Target: Lipocalin-like domain-containing protein, from Bacteria: MKNLFHSLALALVLMPAVASAQASLTPADAGDFMGTWTLTLDSPQGPFEQTLVLKDKAGKVVAEMTSQMQPDVQEVTDVSKDQESLVLKFAGNFQGNPFDAVITVSPDGADKAKVLFDINGGQFSMSGTGAKKR
Starting binder, a 71-residue minibinder: SEEEMSEEELRRGRSDRFFLAVMFGGNPASGESEEEAYERMMRYLEENLPEMARLYRRYERYLAARRRRRQ

Predicted structure:
């Protein structure tokens, strides 16, 4: 005899939304990270600086990165916290080559941090320090 | 020869490329083509880091030459 144990897979169409797990850090959770940071990255050509501003945008933390070498402010919306470290993730395209970047900011005393800037899962890394402007 | 680079020069070229991606943000500025972004970067390097500018031009030519051989 025939058996009709068809589970009605009602989810077949509707919202197979691969929930893009967007980091959703609130200003309260970010705490002392909020504000303006000067990042000093070590390089073979000497140290160079970037400015990182963590802002409240409609209840979520976003980061704005500024460099002398880039006339536009770069907005980073993938901002999260991993234990005590702030983690920023973004993508770019350099000379037609896409890349993924991760900046990790780890507290190292009041208004100070250690910074790691990774490209493509550590294929290239720069380390440095961060200092929070008062 | 512009098509030959020492092992050390190649390592430096690769490292400089990633460093420049970090330094220049990795995207053309608003209203800027890829070519315009490259030219702006190279103007900065020629004025402020001329040794890197020379090596990076050689590195790019080296990569382009190798890419042509594979096509």
């Amino acid at each position: 005899m025939k058996n009709l144990f068809h589970s009605l897979a009602l989810a077949l169409v509707l919202m197979p939304a691969v929930a893009s797990a967007q980091a959703s850090l609130t200003p309260a959770d970010a705490g002392d990270f909020m504000g303006t940071w000067t990042l000093t990255l070590d390089s073979p050509q000497g140290p160079f600086e970037q400015t990182l501003v963590l802002k409240d945008k409609a209840g979520k933390v976003v980061a704005e990165m500024t460099s002398q070498m880039q006339p536009d402010v770069q907005e980073v919306t993938d901002v999260s916290k991993d234990q005590e470290s702030l983690v920023l993730k973004f993508a770019g395209n350099f000379q037609g080559n896409p890349f993924d970047a991760v900046i990790t900011v780890s507290p190292d005393g009041a208004d100070k941090a250690k910074v790691l800037f990774d490209i493509n899962g550590g294929q290239f890394s720069m380390s440095g320090t961060g200092a929070k402007k008062r | 020869s512009e098509e030959e680079m020492s092992e050390e020069e190649l390592r430096r070229g690769r490292s400089d490329r990633f460093f420049l991606a970090v330094m220049f943000g990795g995207n053309p500025a608003s209203g800027e083509s890829e070519e315009e972004a490259y030219e702006r970067m190279m103007r900065y390097l020629e004025e402020n880091l001329p040794e890197m500018a020379r090596l990076y031009r050689r590195y790019e030519r080296y990569l382009a030459a190798r890419r042509r051989r594979r096509q």
No measured affinities support anything below; the structures and the binding outcomes alike are computed predictions.

The first step makes three substitutions in the binder: G13->V and D16->F in helix 1, and G26->F in the loop after it. Together they are predicted to impair binding severely. In the starting design, G13 and D16 have no steady contact with the target, while G26 pairs backbone to backbone with the target's N93 and F94. The model finds no reliable placement for the triple variant, so its new contacts can't be read. A likely factor is the bulk of phenylalanine where a bare glycine had let two backbones meet, though the three changes aren't separated. The starting design remains the reference.

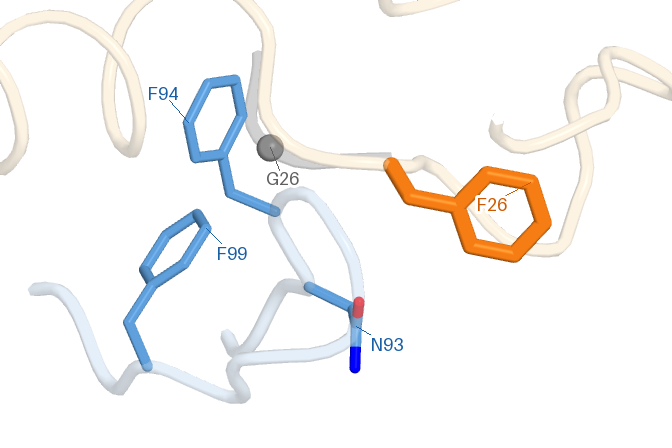
Close-up of G26->F near the target's N93, F94 and F99, with the old side chain in gray, the new one in orange and the target's residues in blue. Throughout, dashed lines are the polar contacts of just the one model drawn; a bond that most other predictions lack is treated as absent in the text.

Next come F19->W and M23->E in the binder's helix 1, with Y44->W in helix 2. This variant ranks lower than the best design so far. The contacts don't say why. W19 keeps F19's neighbors on the target (S43, F48 and M126) and adds Q45 and M69. E23 holds M23's backbone hydrogen bond to S67, still touches M69 and gains F48. W44 stays against M69, as Y44 did. Elsewhere, the binder's R17 gains a hydrogen bond to the target's Q95, while V22 loses its backbone hydrogen bond to Q50. None of the three substitutions is kept.

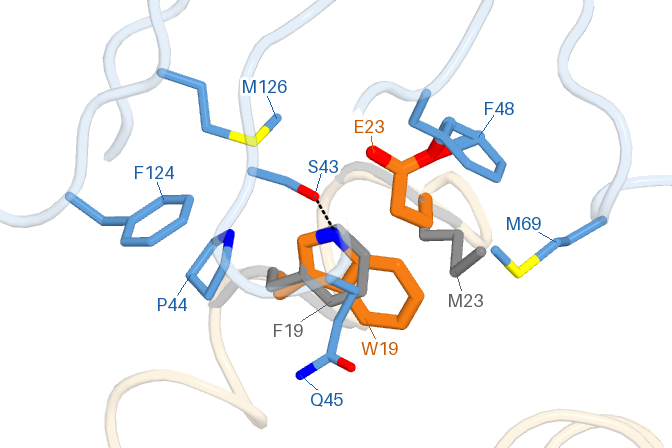
Close-up of F19->W and M23->E beside the target's S43, P44, Q45, F48, M69, F124 and M126.

The third step again includes M23->E, now with S15->D and V22->S, all in the binder's helix 1. Computed binding goes up, and all three substitutions are carried forward. V22 had rested on the target's F48, F117 and M126 and made a backbone hydrogen bond to Q50; S22 touches only F117. E23, however, now hydrogen-bonds to Q50 and S67 while lying against F48 and M69, and D15 makes firmer contact with F124. The binder's loop pays a price, as N27 and S30 lose backbone hydrogen bonds to Q70 and D72. A plausible reason for the net gain is that a charged, polar glutamate suits Q50 and S67 better than methionine does, but the same substitution sat in a weaker variant one step earlier, so it depends on its surroundings.

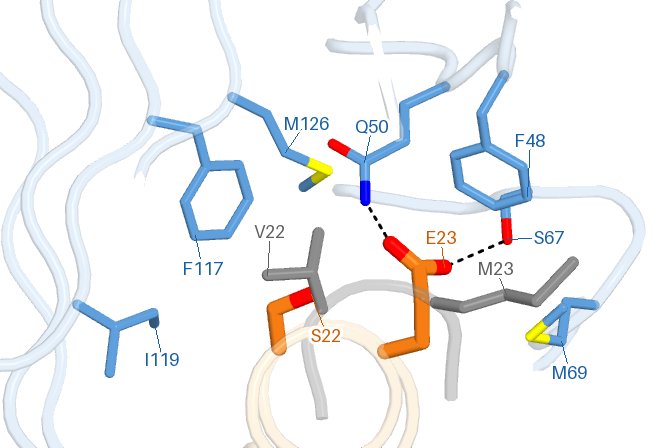
Close-up of V22->S and M23->E near the target's F48, Q50, S67, M69, F117, I119 and M126.

Now L20->Y in helix 1, Y44->A in helix 2 and L49->I in the loop before helix 3 are tried together. The combination is expected to reduce affinity drastically. Before the change, the binder's L20 lies against the target's F94, Y44 covers M69, and L49 only grazes Q45 and M69. Afterwards the model can't place the binder with confidence. Cutting Y44 back to alanine removes an aromatic surface from M69, which may contribute, but the step can't divide the blame. The best design so far stands.

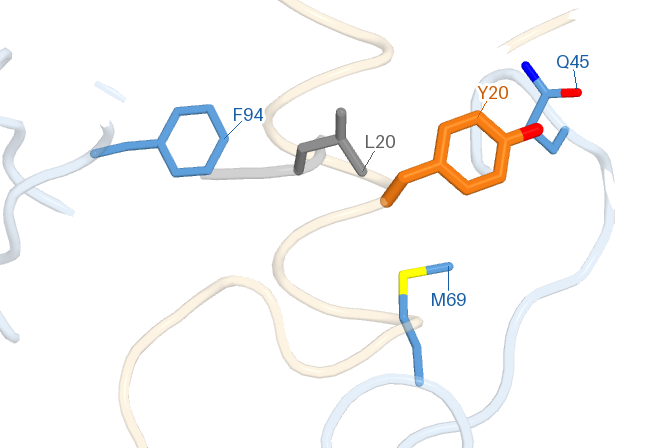
Close-up of L20->Y, laid onto the earlier design's pose, with the target's Q45, M69 and F94.

The following step combines R17->H in helix 1, Y38->L in helix 2 and E60->R in helix 3. Computed binding is essentially unchanged, and the substitutions are not adopted. H17 still rests on the target's F94 but gives up R17's hydrogen bond to Q95. L38 touches Q95 just as Y38 did, and R60 hydrogen-bonds to Q95 just as E60 did. Q95 is an uncharged polar residue, so it can plausibly accept either charge at position 60. That would fit the flat result.

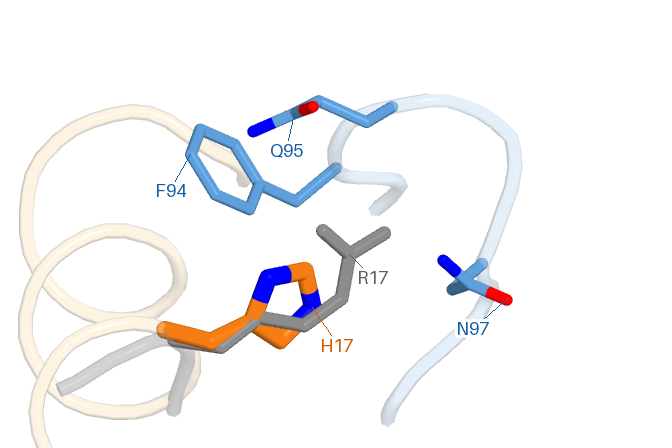
Close-up of R17->H near the target's F94, Q95 and N97.

Next are F24->W at the end of helix 1, A29->P in the loop and A37->R in helix 2. The trio ranks higher than the best design so far and becomes the new reference. W24 keeps F24's contacts with the target's M69 and F94 and adds Q70. P29 loses A29's backbone pairing with V73 but now touches D72. R37 merely skims Q70 and D72, while the unchanged R40 forms a salt bridge with D72. The larger aromatic surface and the positive charge near an acidic residue both look favorable, though the step doesn't show which matters more.

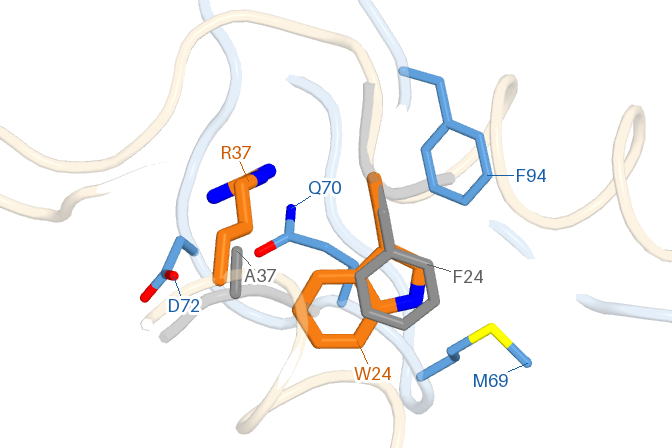
Close-up of F24->W and A37->R beside the target's M69, Q70, D72 and F94.

R12->S and S22->A, both in helix 1, are then joined by Y44->F in helix 2. This set is predicted to impair binding by a wide margin. In the reference, R12 only brushes the target's P44 and Q45, S22 sits on F117, and Y44 covers Q68 and M69. The variant yields no dependable pose. These are modest changes, and the earlier contacts don't explain so large a drop. All three are dropped.

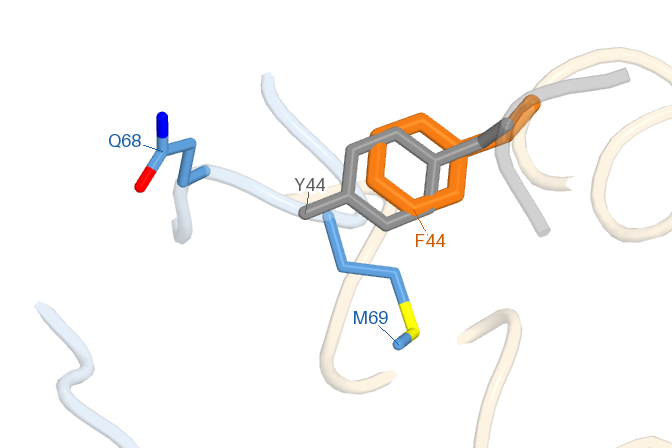
Close-up of Y44->F, laid onto the earlier design's pose, with the target's Q68 and M69.

The next variant carries F19->T and A21->L in helix 1 and M41->Y in helix 2. It ranks far lower than the best design so far. F19 had been one of the binder's broadest contacts, reaching the target's S43, P44, Q45, F48, M69 and M126; A21 fits against F94 and F99, and M41 also meets F94. With the substitutions, the binding arrangement can't be modeled confidently. Threonine is much smaller than phenylalanine and not aromatic, so lost coverage at position 19 is a reasonable suspect, with the other two changes not excluded.

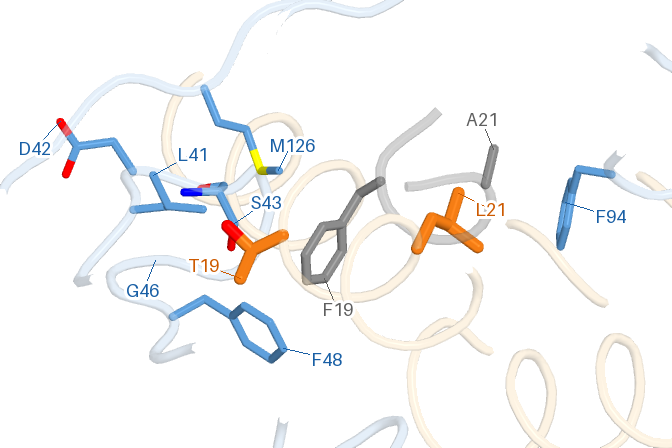
Close-up of F19->T and A21->L, laid onto the earlier design's pose, with the target's L41, D42, S43, G46, F48, F94 and M126.

N27->L in the loop, R40->F in helix 2 and a second try of Y44->F make up the following step. Together they are expected to reduce affinity greatly. N27 had little more than a glancing contact with the target's Q74, and Y44 lay on Q68 and M69. R40, by contrast, held a salt bridge with D72. Phenylalanine has no charge to offer that aspartate, which probably hurts. The model gives no trustworthy pose to confirm it, and the reference is unchanged.

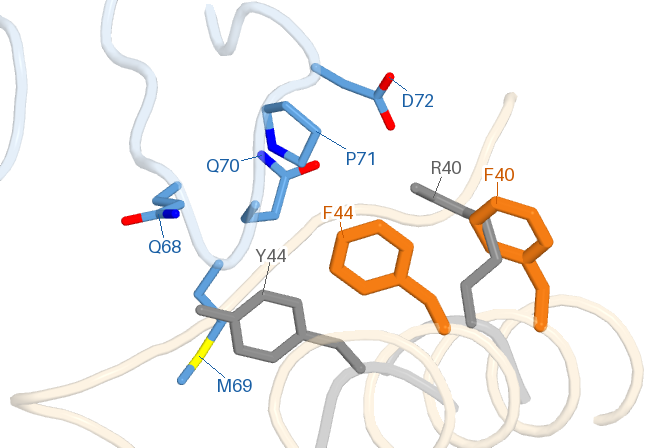
Close-up of Y44->F and R40->F, laid onto the earlier design's pose, with the target's Q68, M69, Q70, P71 and D72.

Then R17->I in helix 1, G26->S in the loop and E34->D in helix 2 are substituted. Computed binding goes down steeply. R17 had touched the target's F94 and hydrogen-bonded to Q95 and N97. E34's side chain had hydrogen-bonded to the backbone of Q95 and G96, while G26 lay only loosely near Q74, F90 and F99. No confident complex emerges for the variant. Isoleucine can't replace arginine's polar contacts, and that may be part of the loss. Nothing is carried forward.

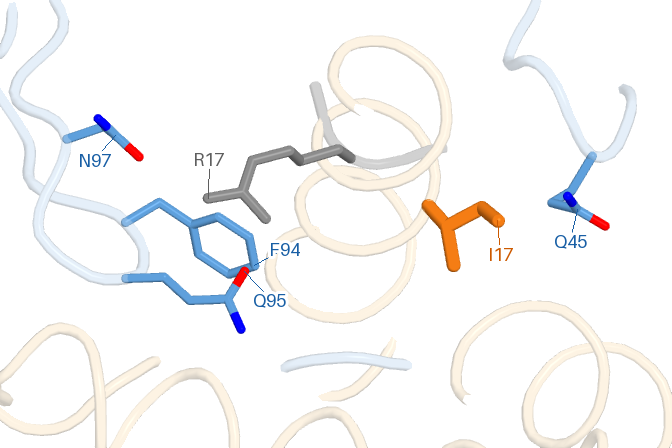
Close-up of R17->I, laid onto the earlier design's pose, with the target's Q45, F94, Q95 and N97.

F18->Y in helix 1, P29->N in the loop and L49->W in the loop before helix 3 come next. The set is predicted to impair binding heavily. F18 had been nestled against the target's I119, Q123 and F124, P29 against D72, and L49 only lightly against Q45 and M69. The altered binder has no clear predicted position. Tyrosine adds a polar hydroxyl to a ring that faces largely hydrophobic neighbors, a possible but unisolated cause. The best design so far keeps all three original residues.

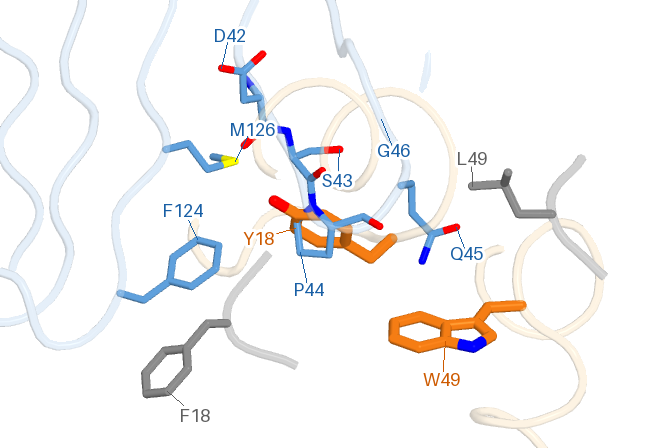
Close-up of F18->Y and L49->W, laid onto the earlier design's pose, with the target's D42, S43, P44, Q45, G46, F124 and M126.

Another helix 1 set follows: D16->S, F19->Y and A21->F. It ranks far below the best design so far, although this time the pose is readable. Y19 keeps all of F19's contacts, adds the target's F124 and hydrogen-bonds to Q45. F21 keeps F94 and F99 and adds N97. On the other side of the ledger, S16 loses D16's hydrogen bond to Q45, and the unchanged R17 loses both F94 and its hydrogen bond to Q95. The larger side chain at position 21 may have displaced R17. More contacts at the substituted sites evidently don't guarantee a better prediction.

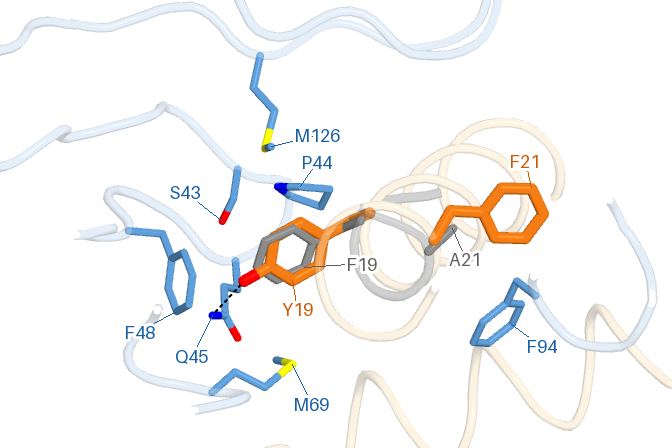
Close-up of F19->Y and A21->F beside the target's S43, P44, Q45, F48, M69, F94 and M126.

The next step substitutes E23->K in helix 1, Y38->S in helix 2 and E60->Q in helix 3. The result is expected to reduce affinity very substantially. E23 had hydrogen-bonded to the target's Q50 and S67 and rested on F48 and M69; Y38 touched Q95, and E60 hydrogen-bonded to it. The model loses its grip on the complex. Lysine reverses the charge at position 23, a plausible source of trouble, but the other changes could share in it. E23, Y38 and E60 all stay.

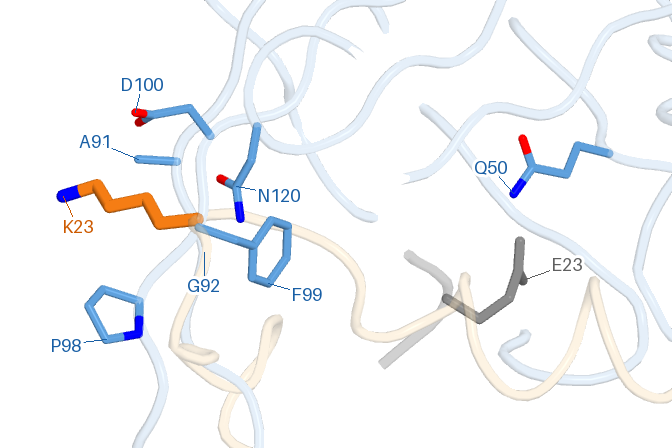
Close-up of E23->K, laid onto the earlier design's pose, with the target's Q50, A91, G92, P98, F99, D100 and N120.

Methionine now enters at three places: R12->M and R17->M in helix 1, and Y56->M in helix 3. This variant ranks lower than the best design so far, which is retained. M12 has no steady contact, but R12 had only a slight one. M17 still covers the target's F94 yet loses the hydrogen bonds to Q95 and N97, and M56 loses Y56's hydrogen bond to Q95. Methionine's nonpolar side chain can't restore those links, which probably accounts for some of the decline.

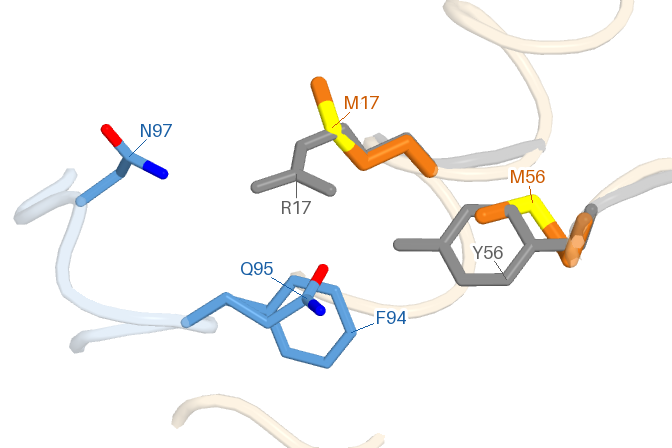
Close-up of R17->M and Y56->M near the target's F94, Q95 and N97.

The following variant has G25->W at the end of helix 1, P29->H in the loop and E60->V in helix 3. Computed binding falls far. G25 had paired backbone to backbone with the target's N93, P29 had touched D72, and E60 had hydrogen-bonded to Q95. No firm pose is available afterwards. Tryptophan's bulk at a glycine so close to the target is a likely obstacle, while valine also lacks the polar group E60 had offered Q95. None of the changes is kept.

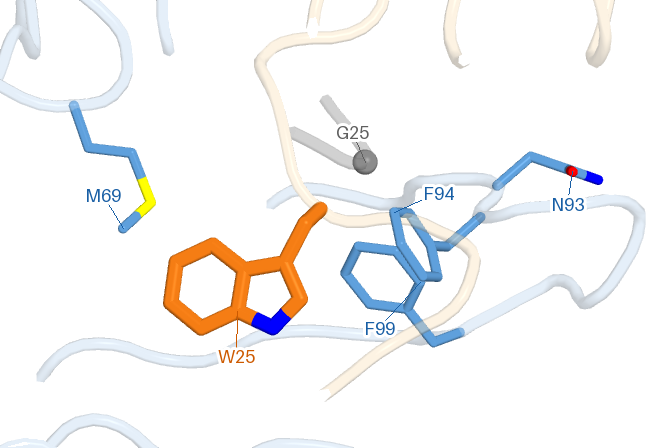
Close-up of G25->W, laid onto the earlier design's pose, with the target's M69, N93, F94 and F99.

D15->M and A21->P in helix 1 are then paired with Y38->K in helix 2. The trio is predicted to impair binding profoundly. D15 had lain against the target's P44, A21 against F94 and F99, and Y38 against Q95. The model offers no settled arrangement to compare. Proline tends to disrupt a helix, and helix 1 carries much of the interface, so A21->P is a credible contributor. The reference again stands.

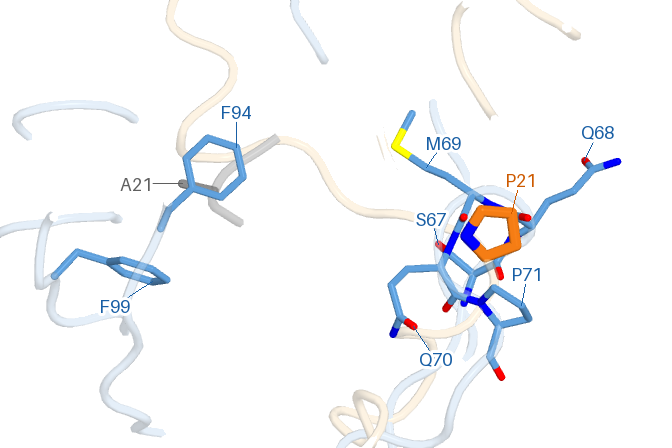
Close-up of A21->P, laid onto the earlier design's pose, with the target's S67, Q68, M69, Q70, P71, F94 and F99.

The next step brings back F19->W and Y44->W, this time with R17->Q. Binding is predicted to improve, and all three substitutions are adopted. Q17 keeps the target's F94 and the hydrogen bond to Q95 but gives up N97. W19 covers the same six residues as F19. W44 keeps Q68 and M69, adds F48, and its side chain hydrogen-bonds to the backbone of Q68. Tryptophan's broad aromatic surface and its ability to hydrogen-bond may explain the gain at position 44. The same two tryptophans appeared in a weaker variant earlier, so their value seems to depend on the rest of the binder.

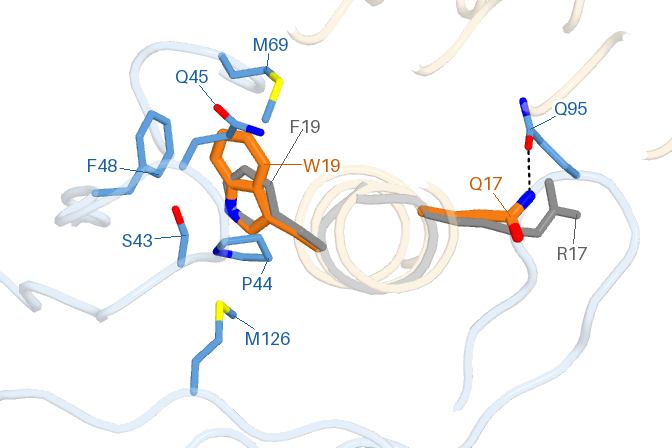
Close-up of F19->W and R17->Q beside the target's S43, P44, Q45, F48, M69, Q95 and M126.

That variant is the best overall, and it ranks far above the starting design. It carries S15->D, R17->Q, F19->W, V22->S, M23->E, F24->W, A29->P, A37->R and Y44->W.
Final binder: SEEEMSEEELRRGRDDQFWLASEWGGNPPSGESEEERYERMMRWLEENLPEMARLYRRYERYLAARRRRRQ

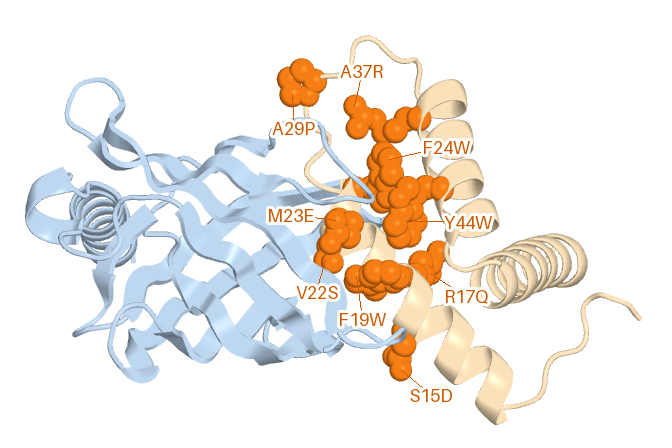
The whole final complex, with the target in pale blue, the binder in pale orange, and the side chains that differ from the start as orange spheres.

What the predictions favor for this target is a helix 1 that mixes broad aromatics with a few well-placed polar groups. Positions 19, 24 and 44 suit large aromatic side chains, which cover the target's F48, M69 and F94 between them; tryptophan is in the best design at all three, though at 19 and 44 it helped only in the later background. F18 belongs against I119 and F124. Position 23 favors glutamate, near Q50 and S67, and position 17 favors a side chain that can touch F94 and still hydrogen-bond to Q95, although histidine cost little without that bond. Y56 and E60 also serve Q95, and R40 answers the negative charge of D72.

Small residues look safest where the backbones run close: keep glycine at 25 and 26, and alanine at 21, where leucine, phenylalanine and proline all appeared in much weaker variants. Avoid giving up the charge at 40, reversing it at 23, or shrinking the aromatics at 19 and 44. These cautions remain tentative, because every substitution was tested alongside others. Single changes made on the final design would show which ones truly matter.